Scientist: The target is ABM domain-containing protein, from bacteria.
Target sequence: MFVVLYRWSLIHGAEESFVSAWQEVTKYFLDNFDSLGSRLHKGDDGIWYAYAQWKSAEQRNFAAENSPDLEDVFKQMRNATKERYSEIVLDIHSDLLKRGNLD
Starting nanobody, with both chains numbered sequentially: EVQLVESGGGQVETGGSLRLSCQASGSTSSIDIYAWFRQRPGKEREFVATILASSGRATYGSSVKGRFTISRDNAKSTVYLQMNSLKPEDTAVYYCYALMEYSNSWGQGTQVTVSS
Structures and outcomes alike are computed here; no affinity has been measured.

Scientist: Trial 1 concerns Arg57, in the binder's CDR2. Statement: R57N would impair recognition of the target. True?

Colleague: Not true; recognition is predicted to improve, and N57 joins the incumbent. Arg57 packs against the target's Asp31 and Asn32 and hydrogen-bonds to Asn32. Asn57 instead uses its side chain to hydrogen-bond to the backbone of Asp31. Nearby, the binder's Thr59 gains packing on Tyr28, while Leu52 loses Phe33. Perhaps a compact polar side chain simply suits this spot better than a long one.

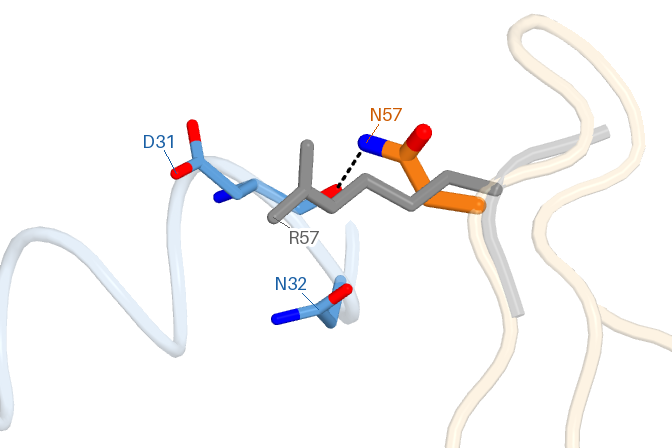
Close-up of R57N, with the old side chain in gray, the new one in orange and the target's Asp31 and Asn32 in blue. Each close-up shows one of several predicted models, with close polar atoms joined by dashes; the text follows the consensus of the predictions, so the two can differ.

Scientist: Trial 2 moves to Asp32 in CDR1. Is complex formation with the target favoured or disfavoured by D32E?

Colleague: Disfavoured, by prediction, so Asp32 stays. Asp32 forms a salt bridge with the target's Lys55 and a hydrogen bond to Gln59, though it also sits near the like-charged Asp34. Glu32 keeps both bonds and packs on Lys55 as well, so the contacts don't account for the decline. The charge is the same; the extra length may be what fits less well.

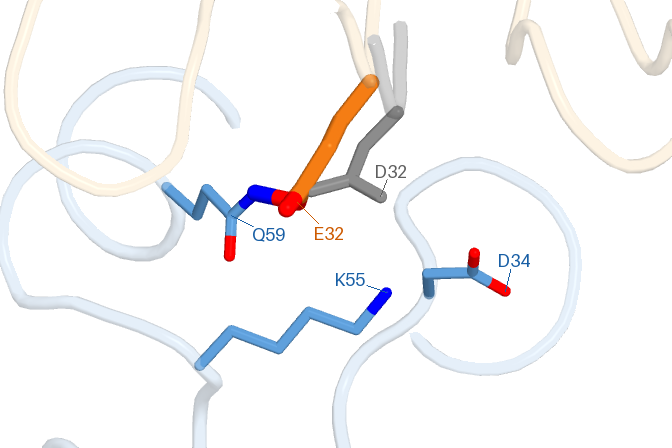
Close-up of D32E, with the target's Asp34, Lys55 and Gln59.

Scientist: Trial 3 is next door, at Ile33. I would be grateful to learn whether the I33T variant is expected to keep, gain or lose binding to the target.

Colleague: It is expected to lose binding, and by a large margin; the incumbent is unchanged. Ile33 packs on two target phenylalanines, Phe33 and Phe62. With Thr33 the model no longer settles on a reliable arrangement, so there are no new contacts to read. A likely reason is size: threonine is smaller and offers those rings less surface.

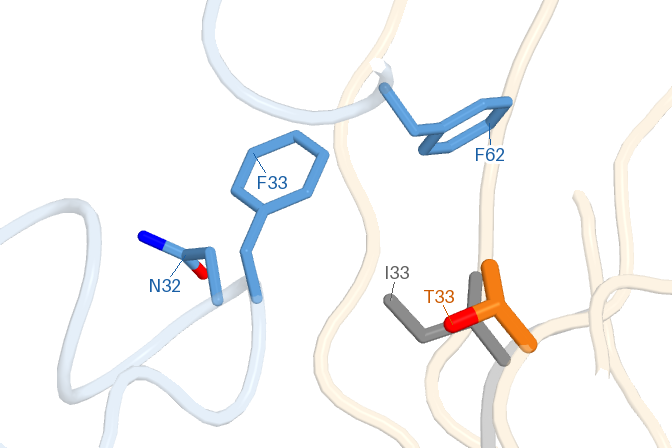
Close-up of I33T, with the target's Asn32, Phe33 and Phe62.

Scientist: Trial 4 joins a CDR1 replacement to one in CDR3, at Ser103. If you tried D32T/S103D in the binder, what outcome for binding would you anticipate?

Colleague: Essentially no change is predicted, and the incumbent stands. Thr32 keeps the hydrogen bond to the target's Gln59 but gives up the salt bridge with Lys55. Ser103 makes a hydrogen bond to Glu58 through its own backbone, and Asp103 has no lasting contact. Losing the salt bridge may be offset by removing the like charge near Asp34, but the pair can't show what each replacement contributes.

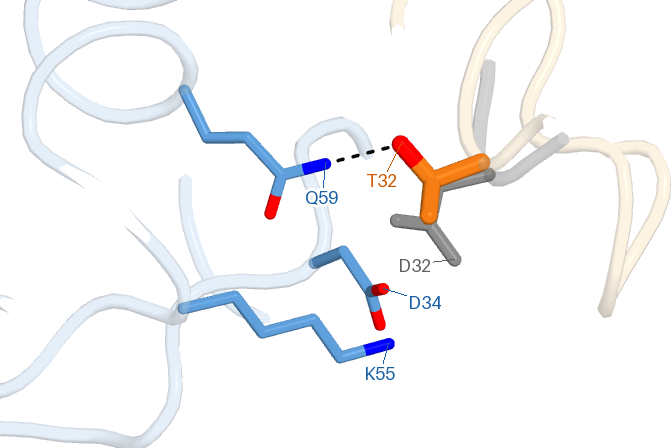
Close-up of D32T, with the target's Asp34, Lys55 and Gln59.

Scientist: Trial 5 puts a positive charge at that CDR3 position, near the target's Glu58. Would it be possible for you to tell me how binding shifts, if at all, with the S103R variant of this binder?

Colleague: It shifts downward in the predictions, and Ser103 stays. The opposite charges look promising on paper, yet no salt bridge appears: Arg103 makes only marginal contact with Glu58, and the backbone hydrogen bond from position 103 is gone. The neighbouring Asn104 does gain packing on Glu58. Possibly a large side chain is costly to place here when it earns so little contact.

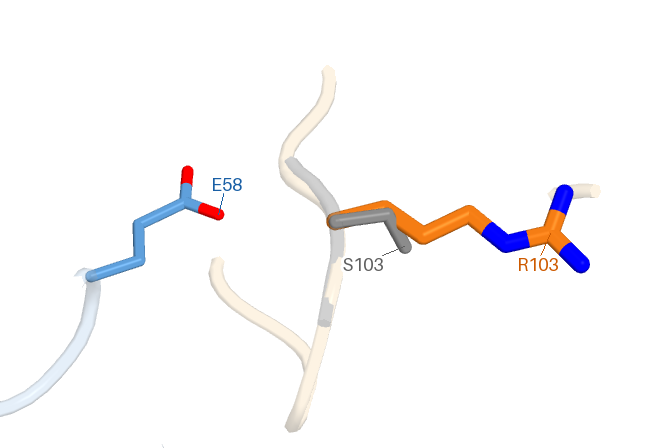
Close-up of S103R, with the target's Glu58.

Scientist: Trial 6 swaps one aliphatic residue for another in CDR3. Statement: L99I would impair recognition of the target. True?

Colleague: True, recognition is predicted to be impaired, so Leu99 remains. Leu99 packs on the target's Glu58, Gln59 and Phe62. Ile99 still reaches Gln59 and Phe62 but loses Glu58, and the binder's Tyr102 loses its packing on Ser56. The two side chains are equally greasy and equal in size, so their different branching is the probable cause.

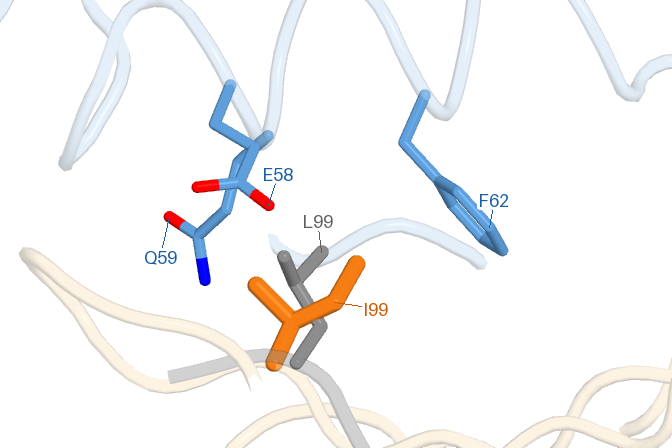
Close-up of L99I, with the target's Glu58, Gln59 and Phe62.

Scientist: Trial 7 makes two replacements in CDR3, one at Tyr97 and one at Asn104. Is complex formation with the target favoured or disfavoured by Y97F/N104H?

Colleague: Favoured, according to the predictions, and both replacements enter the incumbent. Phe97 packs on the target's Phe62 just as Tyr97 does, so the hydroxyl has no visible role there. Asn104 hardly meets Glu58, whereas His104 packs on it and hydrogen-bonds to it, a plausible match for an acidic residue. The backbone of Met100 also gains a hydrogen bond to Gln59. Since the two arrive together, neither can claim the gain.

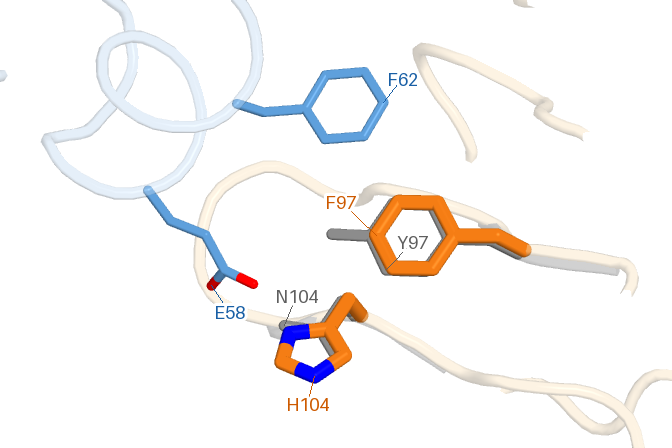
Close-up of Y97F/N104H, with the target's Glu58 and Phe62.

Scientist: Trial 8 pairs Asp32 with Leu52 of CDR2. I would be grateful to learn whether the D32N/L52W variant is expected to keep, gain or lose binding to the target.

Colleague: It is likely to lose binding, with a large predicted drop; the incumbent holds. Leu52 packs on the target's Asn32, Phe33 and Asp34, while Asp32 holds Lys55 and Gln59. The variant gives no dependable pose, so the fate of those contacts is unknown. Tryptophan is far bulkier than leucine and may not fit, but Asn32 also removes a charge, and this pair can't separate the two.

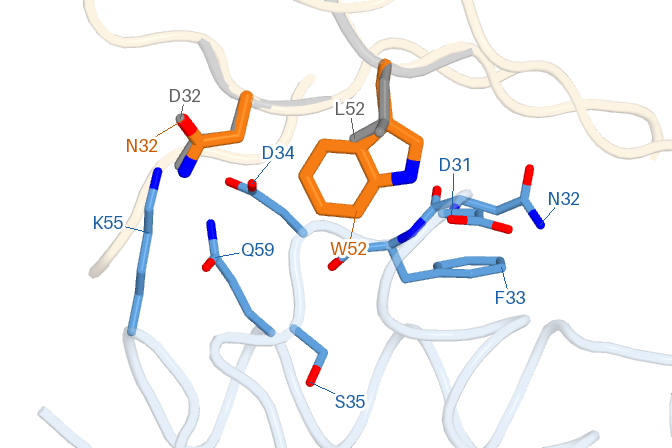
Close-up of D32N/L52W, the variant laid onto the earlier design's pose, with target residues Asp31 to Ser35, Lys55 and Gln59.

Scientist: Trial 9 returns to position 97, now a phenylalanine. If you tried F97I in the binder, what outcome for binding would you anticipate?

Colleague: A steep decline is predicted, so Phe97 stays. Phe97 packs on the target's Phe62; Ile97 keeps no stable contact with the target at all. The binder's Ile33 loses its hold on Phe62 too. Isoleucine is greasy but smaller and not aromatic, which suggests that an aromatic ring is what this position needs opposite Phe62.

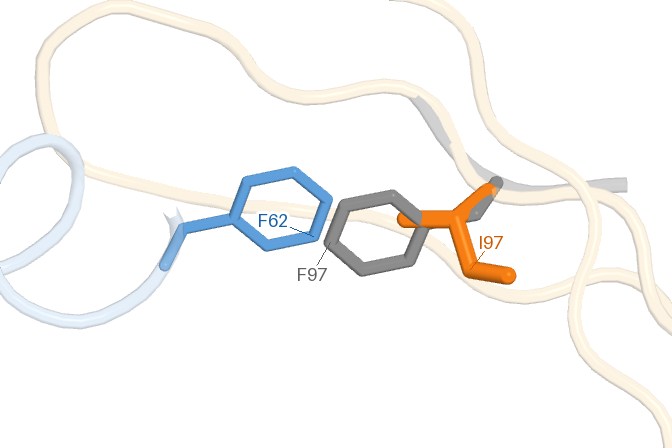
Close-up of F97I, with the target's Phe62.

Scientist: Trial 10 strips Leu99 back to glycine. Would it be possible for you to tell me how binding shifts, if at all, with the L99G variant of this binder?

Colleague: It shifts sharply downward in the predictions, and Leu99 is kept. Leucine covers parts of the target's Glu58, Gln59 and Phe62. Glycine has no side chain to do so, and the modelled complex loses its definition. The missing greasy surface is the natural explanation.

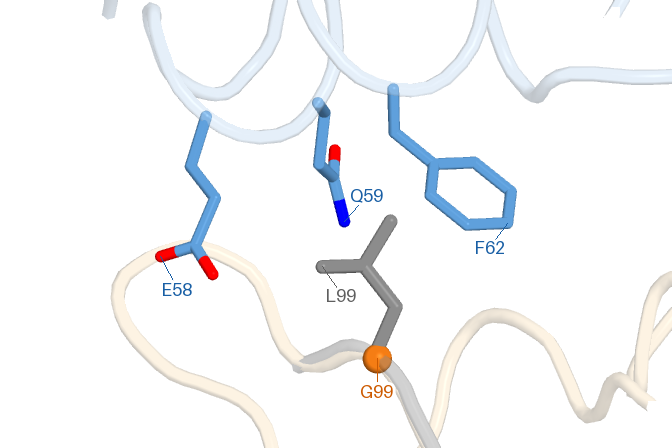
Close-up of L99G, the variant laid onto the earlier design's pose, with the target's Glu58, Gln59 and Phe62.

Scientist: Trial 11 places an aromatic ring at position 33, near the target's two phenylalanines. Statement: I33F would impair recognition of the target. True?

Colleague: True, recognition is predicted to be impaired, and severely. Ile33 stays. It packs on the target's Phe33 and Phe62, so another ring might seem welcome, yet Phe33 in the binder yields no trustworthy pose. Greasiness is retained, so the larger size of phenylalanine is the likelier problem.

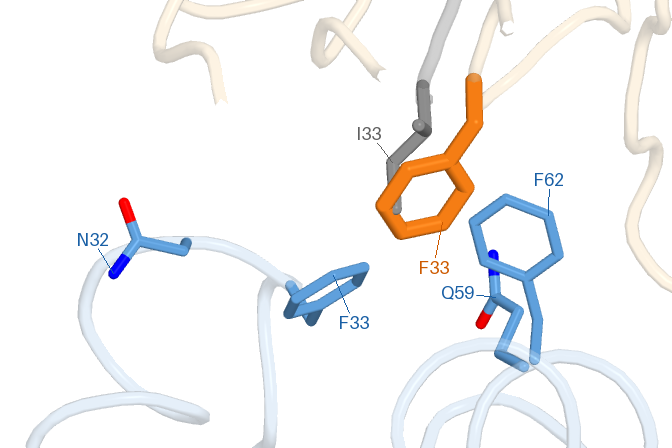
Close-up of I33F, with the target's Asn32, Phe33, Gln59 and Phe62.

Scientist: Trial 12 changes Leu99 and Tyr102, both in CDR3. Is complex formation with the target favoured or disfavoured by L99F/Y102L?

Colleague: Strongly disfavoured, by prediction; neither replacement is kept. Leu99 packs on the target's Glu58, Gln59 and Phe62. Tyr102 packs on Ser56, and its side chain hydrogen-bonds to the backbone of Met1, a bond leucine can't make. No clear pose survives in the variant. Phenylalanine's added bulk at 99 may also matter, but the trial doesn't say which replacement does the harm.

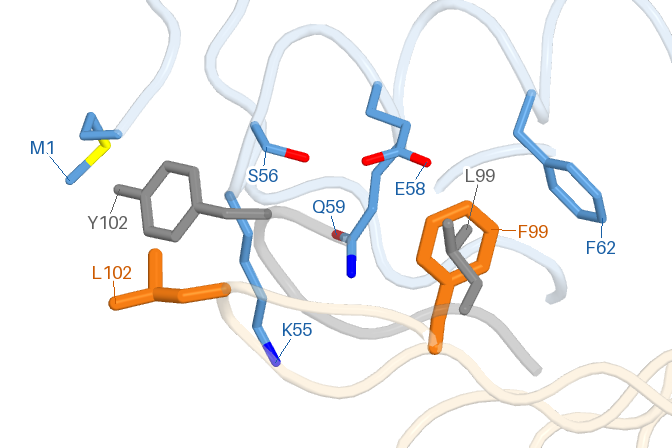
Close-up of L99F/Y102L, with the target's Met1, Lys55, Ser56, Glu58, Gln59 and Phe62.

Scientist: Trial 13 alters two acidic residues, Asp32 and Glu101 of CDR3. I would be grateful to learn whether the D32Q/E101K variant is expected to keep, gain or lose binding to the target.

Colleague: It is likely to lose binding, and the predicted loss is large, so both acids stay. Asp32 forms its salt bridge with the target's Lys55, and Glu101 packs on that same lysine while its backbone hydrogen-bonds to Ser56. The variant has no well-defined pose. Taking negative charge away from Lys55 and adding a lysine nearby probably creates repulsion, though the two effects remain tangled.

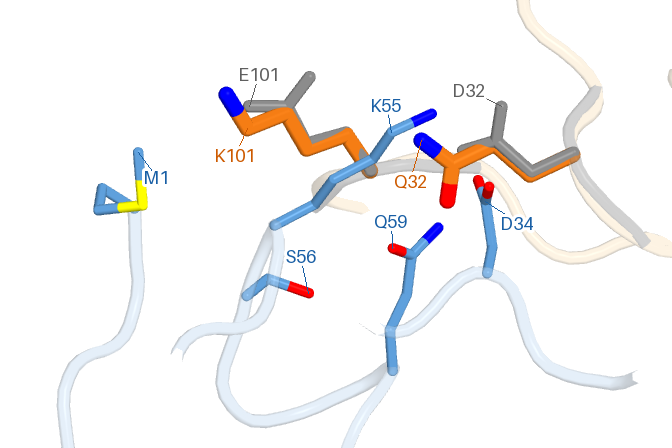
Close-up of D32Q/E101K, the variant laid onto the earlier design's pose, with the target's Met1, Asp34, Lys55, Ser56 and Gln59.

Scientist: Trial 14 changes Asp32 alone. If you tried D32S in the binder, what outcome for binding would you anticipate?

Colleague: Essentially no change is predicted, and the incumbent keeps Asp32. Ser32 gives up the salt bridge with the target's Lys55, but it hydrogen-bonds to both Gln59 and Asp34. The backbone hydrogen bond from Met100 to Gln59 disappears. A small polar residue may trade the lost attraction to Lys55 for relief from the like charge of Asp34.

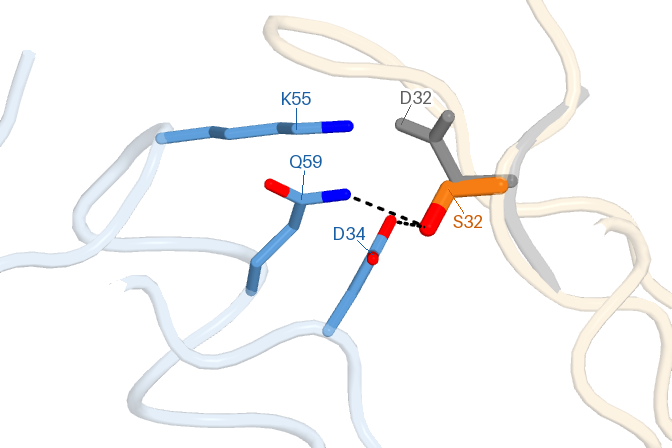
Close-up of D32S, with the target's Asp34, Lys55 and Gln59.

Scientist: Trial 15 changes two CDR2 residues, Leu52 and Thr59. Would it be possible for you to tell me how binding shifts, if at all, with the L52Y/T59D variant of this binder?

Colleague: It shifts far downward in the predictions, so neither is carried forward. Leu52 packs on the target's Asn32, Phe33 and Asp34; Thr59 packs on Tyr28 and Asn32. The variant's pose is too uncertain to show what replaces those contacts. Tyrosine's bulk and aspartate's new charge are both possible culprits, and nothing here isolates either.

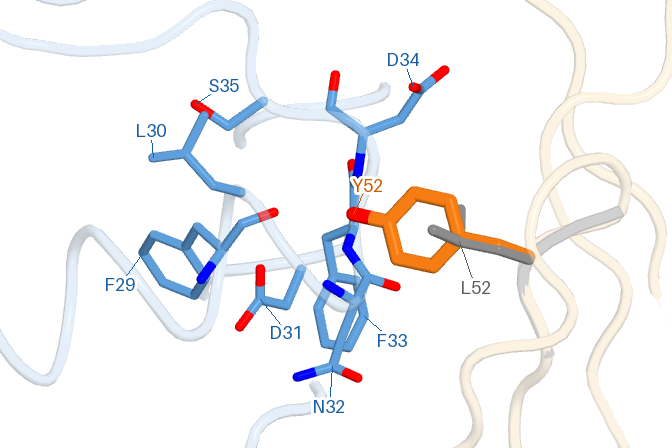
Close-up of L52Y, the variant laid onto the earlier design's pose, with target residues Phe29 to Ser35.

Scientist: Trial 16 puts a polar residue at position 33 and a glycine at 103. Statement: I33Q/S103G would impair recognition of the target. True?

Colleague: Not true; recognition is predicted to improve, and the incumbent takes both. Gln33 still packs on the target's Phe33 and Phe62, and its side chain adds a hydrogen bond to the backbone of Asn32. Ala35 gains packing on Phe62. There are losses too: the backbone hydrogen bonds from positions 100 and 103, and Tyr102's contacts with Met1 and Ser56. Gln33 may succeed by being long enough to pack and polar enough to bond, but Gly103 shares any credit.

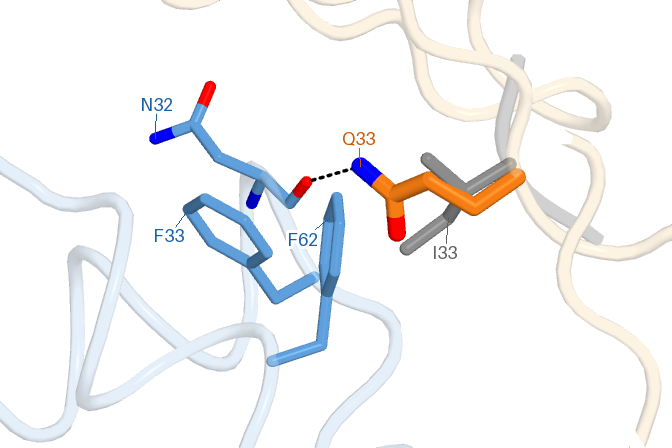
Close-up of I33Q, with the target's Asn32, Phe33 and Phe62.

Scientist: Trial 17 starts from that glutamine and also changes Glu101. Is complex formation with the target favoured or disfavoured by Q33F/E101N?

Colleague: Strongly disfavoured, by prediction; Gln33 and Glu101 stay. Gln33 has its packing and its hydrogen bond to lose, and Glu101 its packing on the target's Lys55. The modelled pose is again unreliable. Phenylalanine at 33 also fails alone in the earlier incumbent, so its size is a fair suspect, but the share owed to Asn101 is unknown.

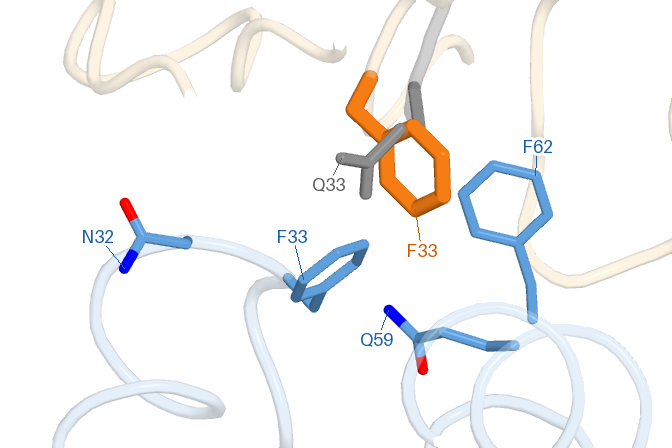
Close-up of Q33F, with the target's Asn32, Phe33, Gln59 and Phe62.

Scientist: Trial 18 revisits Asn57 along with its neighbour Ala58. I would be grateful to learn whether the N57H/A58L variant is expected to keep, gain or lose binding to the target.

Colleague: It is likely to lose binding, by a wide predicted margin, and the incumbent stands. The contacts don't explain it. His57 keeps the side-chain hydrogen bond to the backbone of the target's Asp31 and adds packing on Asp31 and Asn32. Leu58, like Ala58, only grazes Asn32, and Tyr102 even regains Met1 and Ser56. Both new side chains are bulkier, which may be the hidden cost.

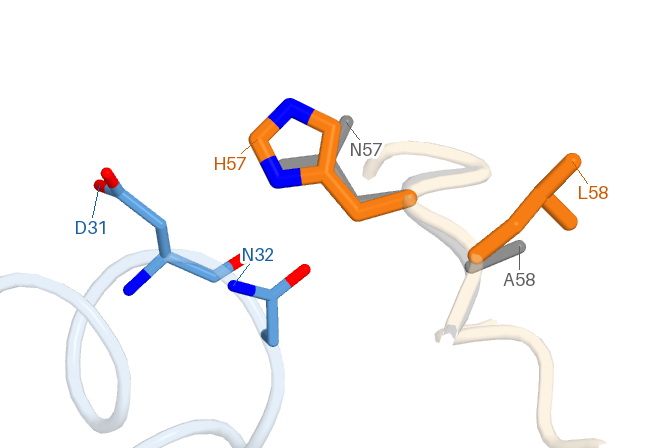
Close-up of N57H/A58L, with the target's Asp31 and Asn32.

Scientist: Trial 19 takes the histidine by itself. If you tried N57H in the binder, what outcome for binding would you anticipate?

Colleague: A large decline is predicted here too, so Asn57 stays. His57 alone is therefore enough to spoil the prediction, without Leu58. It retains the hydrogen bond to the backbone of Asp31, so the contacts again leave the result unexplained. Histidine's greater size is a reasonable guess.

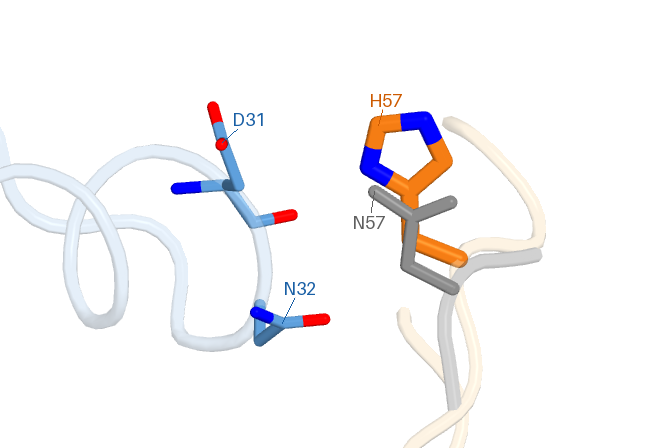
Close-up of N57H, with the target's Asp31 and Asn32.

Scientist: Which design is the overall best, then?

Colleague: The incumbent from trial 16, which carries R57N, Y97F, N104H, I33Q and S103G. It is predicted to be far better than the start, with moderate confidence in its interface.
Final design: EVQLVESGGGQVETGGSLRLSCQASGSTSSIDQYAWFRQRPGKEREFVATILASSGNATYGSSVKGRFTISRDNAKSTVYLQMNSLKPEDTAVYYCFALMEYGHSWGQGTQVTVSS

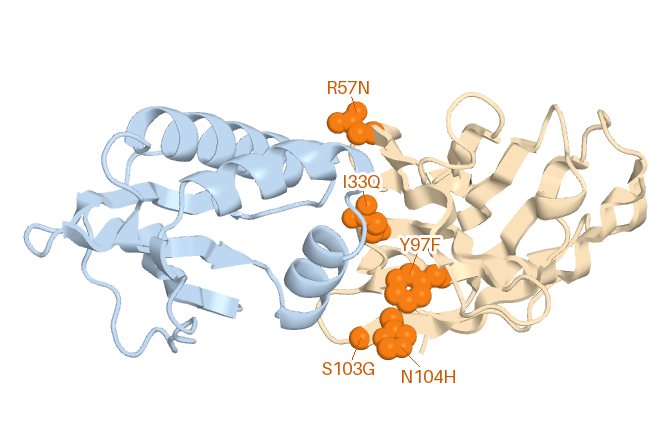
The whole final complex, with the target in pale blue, the binder in pale orange and the side chains that differ from the start as orange spheres.

Scientist: What does this target want from a binder?

Colleague: The predictions favor a greasy core around the target's Phe33 and Phe62. Position 97 wants an aromatic ring, since isoleucine fails there. Position 99 wants leucine: isoleucine is worse, and glycine much worse. Position 33 needs a side chain that packs on both phenylalanines without being too large. Threonine and phenylalanine each fail alone, while glutamine does well, though only seen together with Gly103.

Around that core, polar matches matter. Asn57 is favored over both arginine and histidine. Position 32 tolerates aspartate or serine, but not the longer glutamate. Keeping Glu101 near Lys55 looks prudent, and His104 suits Glu58, although both lessons come from paired replacements. So does the warning against bulky aromatics at position 52. At position 103, avoid arginine: an opposite charge nearby doesn't guarantee a salt bridge. Lys65 pairs with Asp69, and the framework's Phe37 and Phe47 pack on Phe62, Asn66 and Pro68; no trial tests these three, so keeping them is only the cautious choice.

The broader lesson is that a contact list isn't a verdict. His57 keeps its hydrogen bond and still does badly, so size and fit deserve as much attention as the bonds themselves.